# Designing a nanobody against bacterial ribonuclease P protein

The target is the protein component of bacterial ribonuclease P: MDETFSLPERIRKKKEFDHLYKKGKRYRGKYFNLIYLSSASSFSRMAVVVSKKVGSAVKRNKIKRWIRTLFRRNKHLFKNPFDIIIIVKKEILEASWLKLQDDYCAAVESISKNNSSQ

The starting nanobody, numbered sequentially rather than by an antibody scheme: QVQLVESGGGLVQAGGSLRLSCAASGSVSSIYEVGWYRQAPGKERELVAAIFIRRGTTYYADSVKGRFTISRDNAKNTVYLQMNSLKPEDTAVYYCAADLSTSPTEYWGQGTQVTVSS

Computed backbone of the complex, before any changes:
């Protein structure tokens, strides 16, 4: 598996966001929430959302890079392809990298188990 | 700082076995996950197997399940890839890589050649 995060793997269109917000399943975590559905693609796709309430533009961009790194490195944890919106919470500012890695991996494993029979 | 050194590659007949070693040195207590990757000529690098160092859980690519086994020896700070029932399609340069628990940094070895003759 490739450890890149390429353009086709990004959810960018308003229609795709609206579909996920309307139809997607929810996962609530300590540092982020997920909105997700099984993907029509042969690979998982992701968008990360960091509101201005989380911090400065520099902090928000650093957090986006962290989340993209976690997605890129952990594609193998998805049992089936998913489209995922990752909505970052302010609590991420207090996260260690270890805690964030653990919570991310647990979240991906959780959504895979909940949808593995489909 | 983590340094990774692969060893154990070589030439082997189809159906044979090899054991690769990934010896880690430096700040080894910070290692979160170790993966074995391979790259055949003209192809993209792909994840073959991975192990979460503290949890002990493992991952295998479909193409190697049942033939390859990843394991660790914490006393020697070494991760192994036991490769059985080798096929010519397994011919590649094999790399180990480590993700850290302390930061989003990753480290790579220099690679070891595996050649499987028919």
């Amino acid at each position: 598996m490739d450890e890149t995060f390429s353009l086709p793997e990004r959810i960018r269109k308003k229609k795709e966001f609206d579909h996920l917000y309307k139809k997607g399943k929810r996962y609530r975590g300590k540092y982020f929430n997920l909105i997700y559905l099984s993907s029509a693609s042969s690979f998982s796709r992701m968008a990360v959302v960091v509101s201005k309430k989380v911090g400065s533009a520099v902090k928000r961009n650093k957090i986006k890079r962290w989340i993209r790194t976690l997605f890129r490195r952990n594609k193998h944890l998805f049992k089936n392809p998913f489209d995922i919106i990752i909505i970052v919470k302010k609590e991420i500012l207090e996260a260690s990298w270890l805690k964030l890695q653990d919570d991310y991996c647990a979240a991906v494993e959780s959504i895979s188990k909940n949808n593995s029979s489909q | 700082q983590v340094q990774l050194v692969e060893s154990g590659g070589g030439l082997v007949q189809a159906g044979g076995s090899l054991r690769l070693s990934c010896a880690a040195s430096g700040s080894v207590s910070s290692i979160y996950e170790v993966g074995w990757y391979r790259q055949a000529p003209g192809k993209e690098r792909e994840l073959v197997a991975a192990i979460f160092i503290r949890r002990g859980t493992t991952y295998y690519a479909d193409s190697v399940k049942g033939r390859f086994t990843i394991s660790r020896d914490n006393a020697k700070n070494t991760v192994y890839l036991q490769m059985n029932s080798l096929k010519p399609e397994d011919t590649a340069v094999y790399y180990c890589a480590a993700d850290l628990s302390t930061s989003p940094t990753e480290y790579w070895g220099q690679g070891t050649q595996v050649t499987v003759s028919s």

All structures and binding outcomes here come from a model, and none has been measured.

## The CDR loops

What does Ser101Trp do in the nanobody's CDR3? Predicted affinity decreases sharply, so the starting design remains the parent sequence. Ser101 lies against target Leu98, and their backbones share a hydrogen bond. The mutant has no reliable placement, perhaps because tryptophan is too bulky for so close an approach.

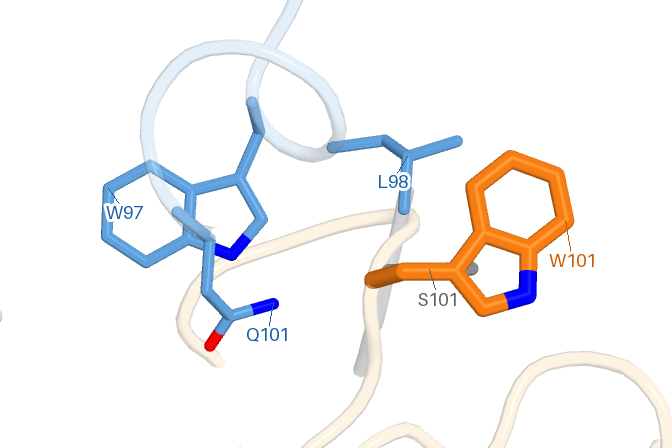
Ser101Trp beside target Trp97, Leu98 and Gln101, with the old side chain gray, the new one orange and target residues blue. In every panel, a dashed line is a polar contact in that particular model; a bond that most other predictions lack is treated as absent in the text.

How does Tyr59Val/Glu106Gln fare? It ranks higher and becomes the parent sequence. In CDR2, valine keeps tyrosine's contact with target His76. In CDR3, Gln106 still rests on target Arg73 but trades the salt bridge for a hydrogen bond to target Glu3. Removing a negative charge near Glu3 may help, though either substitution could be responsible.

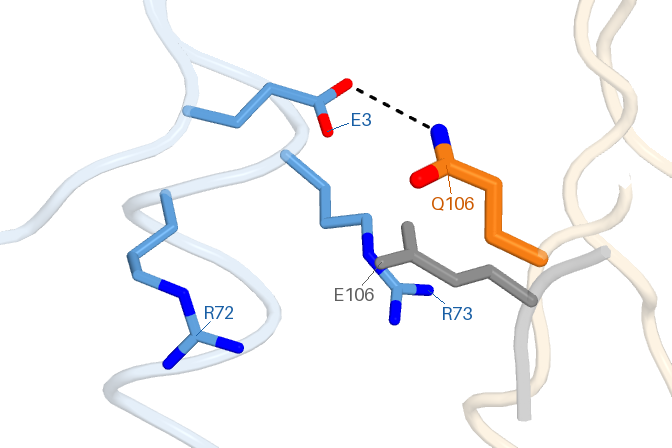
Glu106Gln with target Glu3, Arg72 and Arg73.

What about Tyr32Gln/Thr102Tyr? Computed binding goes down steeply, and the mutant is dropped. Tyr32 in CDR1 covers target Leu98, Gln101, Asp102 and Cys105 and hydrogen-bonds to Asp102, whereas Thr102 in CDR3 only grazes target Trp97. The model cannot place the mutant confidently, which could reflect the lost ring or the added one.

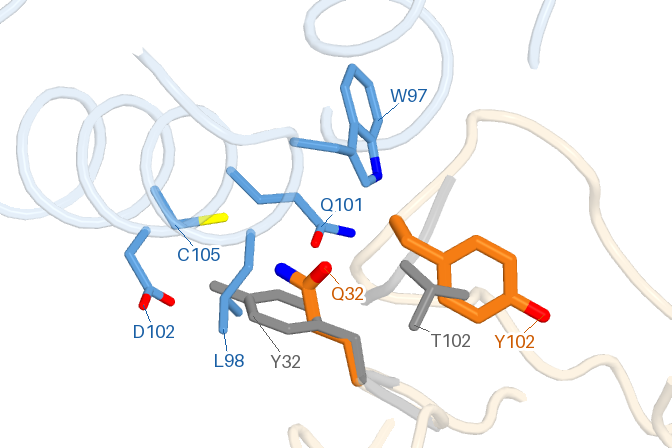
Tyr32Gln/Thr102Tyr overlaid on the parent's pose, near target Trp97, Leu98 and Asp102.

What follows from Glu33Lys/Phe52Ile/Val59Tyr? Predicted affinity increases greatly, and all three substitutions enter the parent sequence. In CDR1, Glu33 hydrogen-bonds to target His76; lysine instead lies along that histidine and bonds to the target's Arg73 backbone. In CDR2, Ile52 keeps phenylalanine's contact with target Leu77 but leaves His76, which residue 59 still touches. Lysine may suit the exposed backbone carbonyls, but its effect is not isolated.

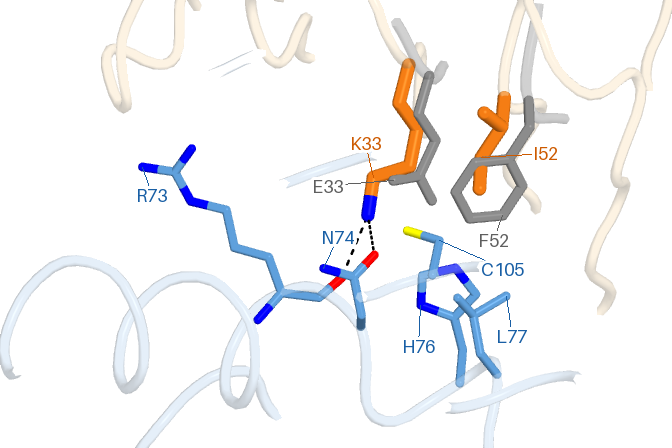
Glu33Lys/Phe52Ile with target Arg73, His76 and Leu77.

How does CDR3 respond to Asp99Leu/Ser101Asp/Pro104Ser? The mutant ranks far lower and is set aside. Asp99 scarcely reaches the target, but Ser101 pairs with target Leu98, and Pro104 sits against target Trp97 while its backbone bonds to target Arg73. No dependable complex emerges, possibly because the loop loses proline's stiffness or puts a charge against leucine.

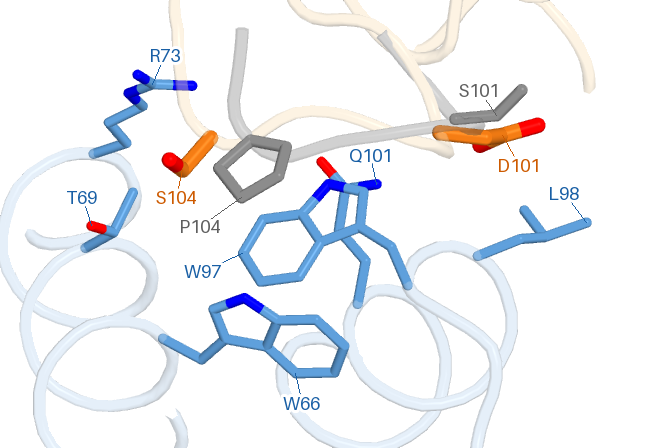
Ser101Asp/Pro104Ser overlaid on the parent's pose, near target Arg73, Trp97 and Leu98.

## Along the target's helices

Does Tyr32Trp change anything? Computed binding holds about level, and the parent sequence stays. Tryptophan keeps the target Gln101 contact and Asp102 hydrogen bond, while its packing shifts from target Leu98 and Asp102 to Cys105. Either aromatic hydrogen-bond donor seems to serve.

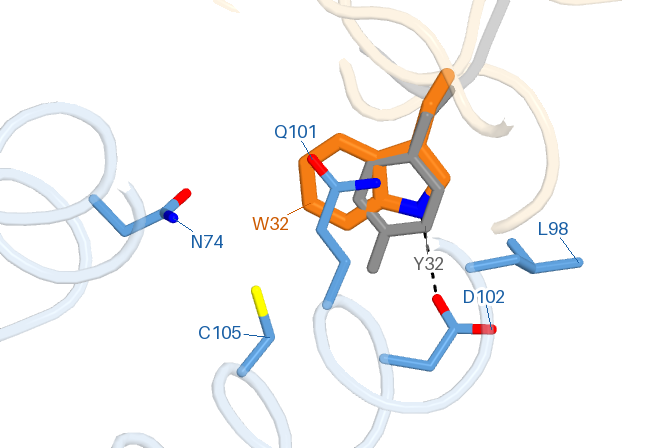
Tyr32Trp with target Leu98, Gln101, Asp102 and Cys105.

And Tyr32Val/Tyr59His/Ser101Asp? By the model, this mutant is far less likely to bind, and it is not kept. The original residues meet target His76, Leu98, Gln101 and Asp102; their replacements cannot be reliably located. Valine lacks Tyr32's ring and hydroxyl, and Ser101Asp recurs in a steep loss, so both are suspects.

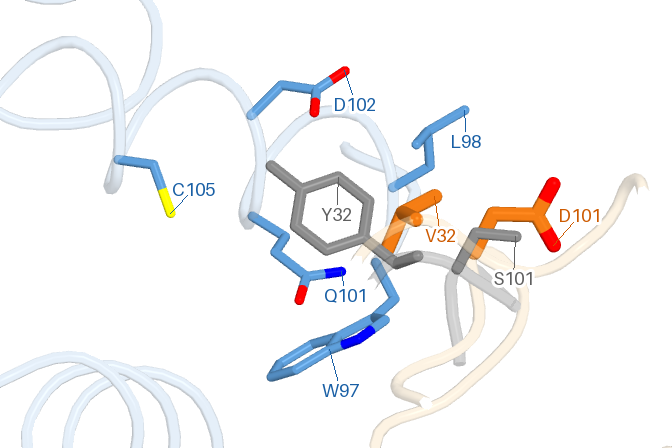
Tyr32Val/Ser101Asp with target Leu98, Gln101 and Asp102.

Where does Arg54Lys/Arg55Lys/Ser103Gly rank? About even with the parent sequence, which is retained. In CDR2, Arg54 touches target Leu98, while Arg55 touches target Ala106 and forms a salt bridge with target Glu109. Neither lysine holds a lasting contact, so these interactions appear dispensable here. Gly103 preserves serine's backbone hydrogen bond to target Trp97.

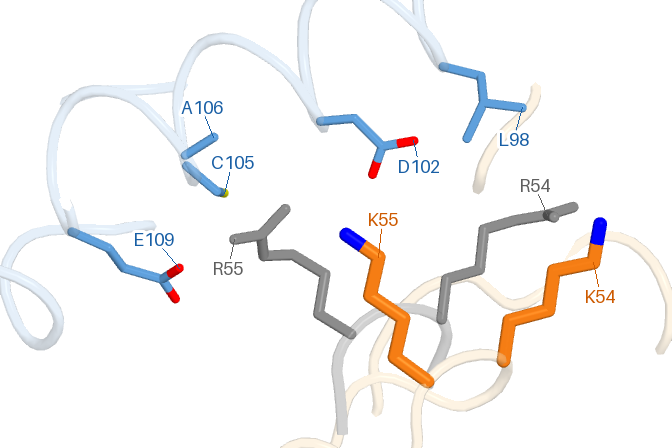
Arg54Lys/Arg55Lys with target Leu98, Ala106 and Glu109.

What is the effect of Lys33Gln/Gln106Trp? Predicted affinity decreases, and neither substitution is kept. Gln33 hydrogen-bonds to target Asn74 and His76 instead of the Arg73 backbone. Trp106 still leans on target Arg73, but the nanobody's framework Tyr37 loses its hold on target Glu3. Either loss could matter.

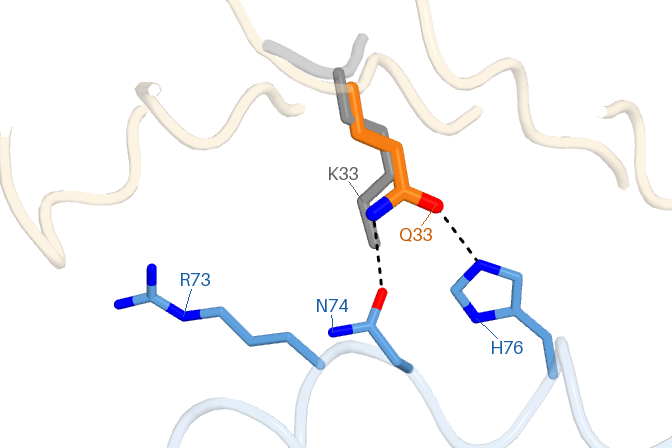
Lys33Gln with target Arg73, Asn74 and His76.

How does Tyr32Arg/Lys33Arg/Ile52Phe compare? It ranks much lower and is discarded. Arg32 contacts target Gln101 but gives up tyrosine's contacts with Leu98 and Asp102, and Phe52 meets target His76 instead of Leu77. Arg33 keeps the bond to the target's Arg73 backbone and adds a salt bridge to target Glu3, apparently too little to offset the lost packing.

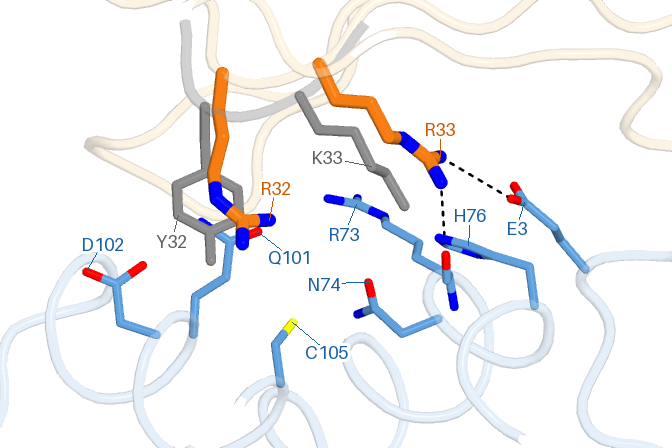
Tyr32Arg/Lys33Arg with target Glu3, Arg73, Gln101 and Asp102.

What happens with Tyr32Trp/Ser103Asn? Predicted affinity is essentially unchanged, and the parent sequence stands. Trp32 again keeps the hydrogen bond to target Asp102 and lies over target Gln101 and Cys105. Asn103, like serine, bonds to target Trp97 through its backbone.

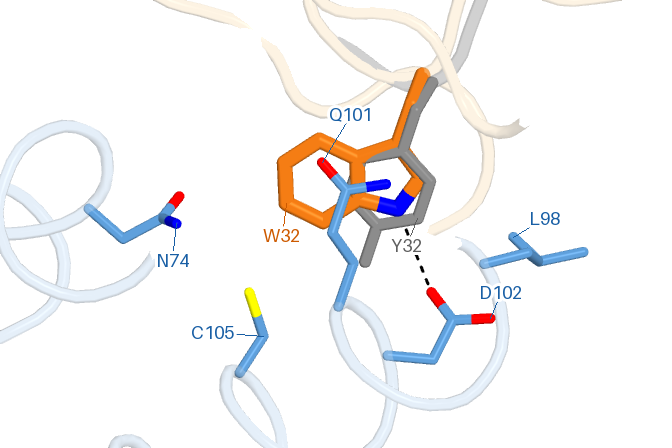
Tyr32Trp with target Gln101, Asp102 and Cys105.

## Around target His76 and Trp97

What does Tyr59Asp bring? Computed binding goes down, so tyrosine stays. Aspartate still touches target His76 and gains a salt bridge to target Lys79, but nanobody Ile52, Arg54 and Thr57 lose their respective contacts with target Leu77, Leu98 and Glu109. A charge may be costly beside this partly hydrophobic patch.

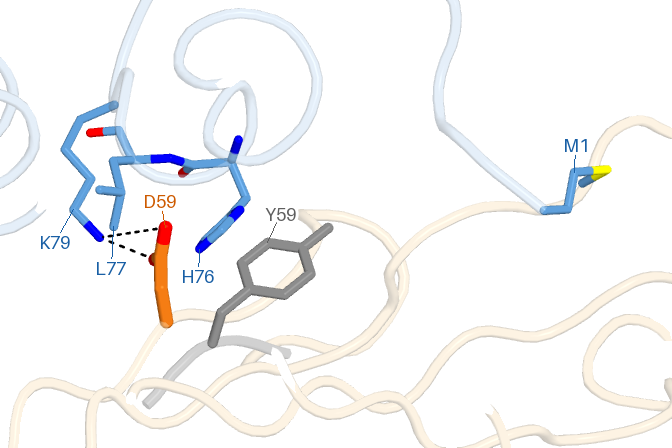
Tyr59Asp with target His76, Leu77 and Lys79.

Does Ser103Thr make a difference? The mutant ranks about the same and is not adopted. The hydrogen bond to target Trp97 persists, and because it uses the nanobody's backbone, an extra side-chain methyl probably matters little.

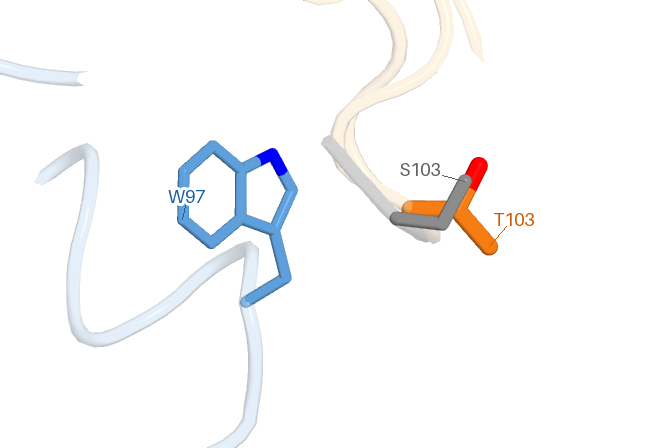
Ser103Thr with target Trp97.

What does Tyr59Val do alone? Predicted affinity increases, making this the parent sequence. Tyrosine contacts target His76, while valine touches both His76 and Leu77. Nanobody Arg55 also gains contact with target Cys105, though Lys33 stops packing against His76. A compact, nonpolar side chain seems to fit this patch better than tyrosine or aspartate.

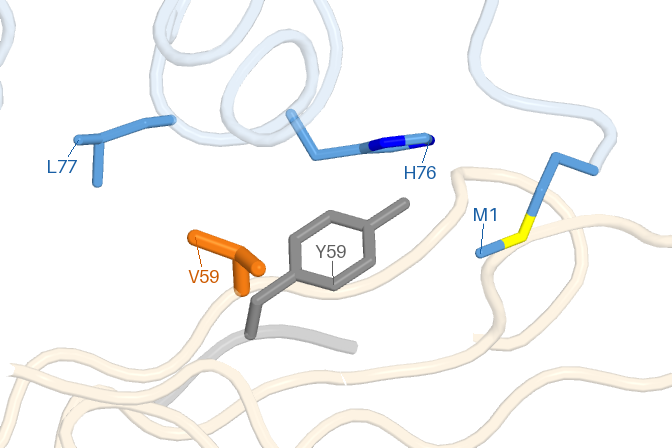
Tyr59Val with target Met1, His76 and Leu77.

## Around target Arg73 and Glu109

How does Arg55Lys/Gln106Ala turn out? Computed binding goes down sharply, and the parent sequence is kept. Lys55 loses arginine's contacts with target Cys105, Ala106 and Glu109. Ala106 hardly reaches target Arg73, where glutamine rests, and nanobody Tyr37 loses its hydrogen bond to target Glu3. The earlier tolerance of Arg55Lys points toward Gln106Ala, although the surrounding sequence differs.

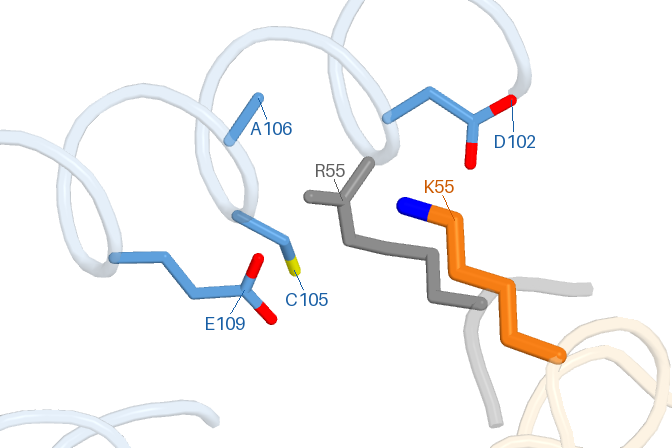
Arg55Lys with target Cys105, Ala106 and Glu109.

What comes of Lys33Ser/Pro104Ile? The model finds it less likely to bind, so it is left behind. Serine is apparently too short for lysine's hydrogen bonds to target Asn74 and the Arg73 backbone. Ile104 retains proline's contacts and adds target Thr69. The loss may therefore lie at position 33, though a looser CDR3 could contribute.

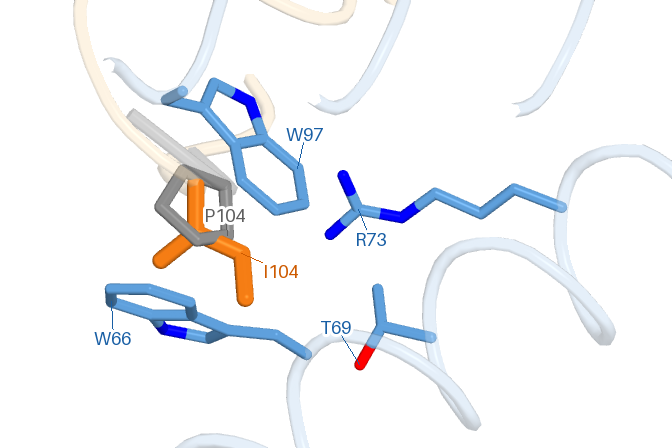
Pro104Ile with target Trp66, Thr69, Arg73 and Trp97.

And Asp99Gly/Ser103Arg? This mutant ranks lower and is not carried forward. Asp99 only brushes target Arg73, glycine makes no stable contact, and Arg103 keeps the backbone bond to target Trp97. These contacts do not explain the decline.

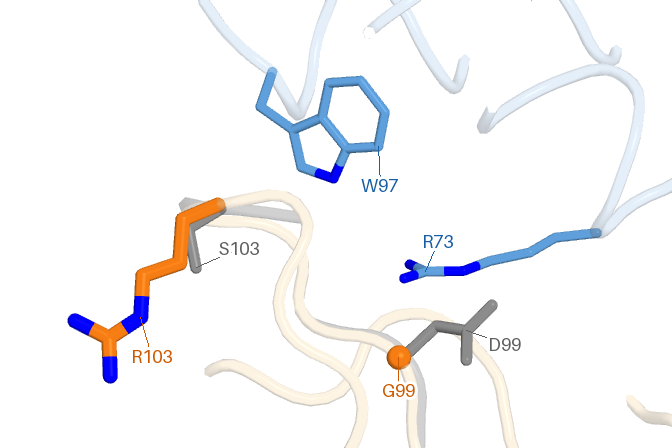
Asp99Gly/Ser103Arg with target Arg73 and Trp97.

## The whole interface

The best design carries Glu33Lys/Phe52Ile/Tyr59Val/Glu106Gln, ranks far higher than the start and has a confidently predicted interface: QVQLVESGGGLVQAGGSLRLSCAASGSVSSIYKVGWYRQAPGKERELVAAIIIRRGTTVYADSVKGRFTISRDNAKNTVYLQMNSLKPEDTAVYYCAADLSTSPTQYWGQGTQVTVSS

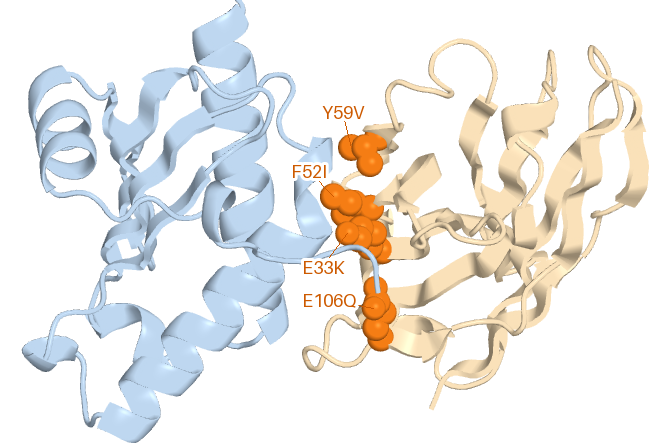
The final complex, with the target pale blue, the nanobody pale orange and side chains that differ from the start as orange spheres.

In CDR1, the predictions favor tyrosine or tryptophan at 32, covering target Gln101 and donating a hydrogen bond to Asp102. They also favor lysine at 33, reaching the target's Arg73 backbone, though it is only tested alongside other substitutions. In CDR2, they favor compact hydrophobic residues against target His76 and Leu77: valine at 59 and, less certainly, isoleucine at 52. Arg55 pairs with target Glu109, but the evidence that it is needed is mixed.

CDR3 holds target Arg73, Trp97, Leu98 and Gln101 largely through its backbone. The favored loop keeps a small Ser101, a rigid Pro104 and a neutral, polar Gln106, while position 103 accepts several small, uncharged residues.

The predictions disfavor bulk at nanobody position 101 and aspartate at 59, as well as combinations that remove the ring at 32, put aspartate at 101 or shorten 106 to alanine. Overall, they favor preserving close packing and backbone hydrogen bonds over adding salt bridges.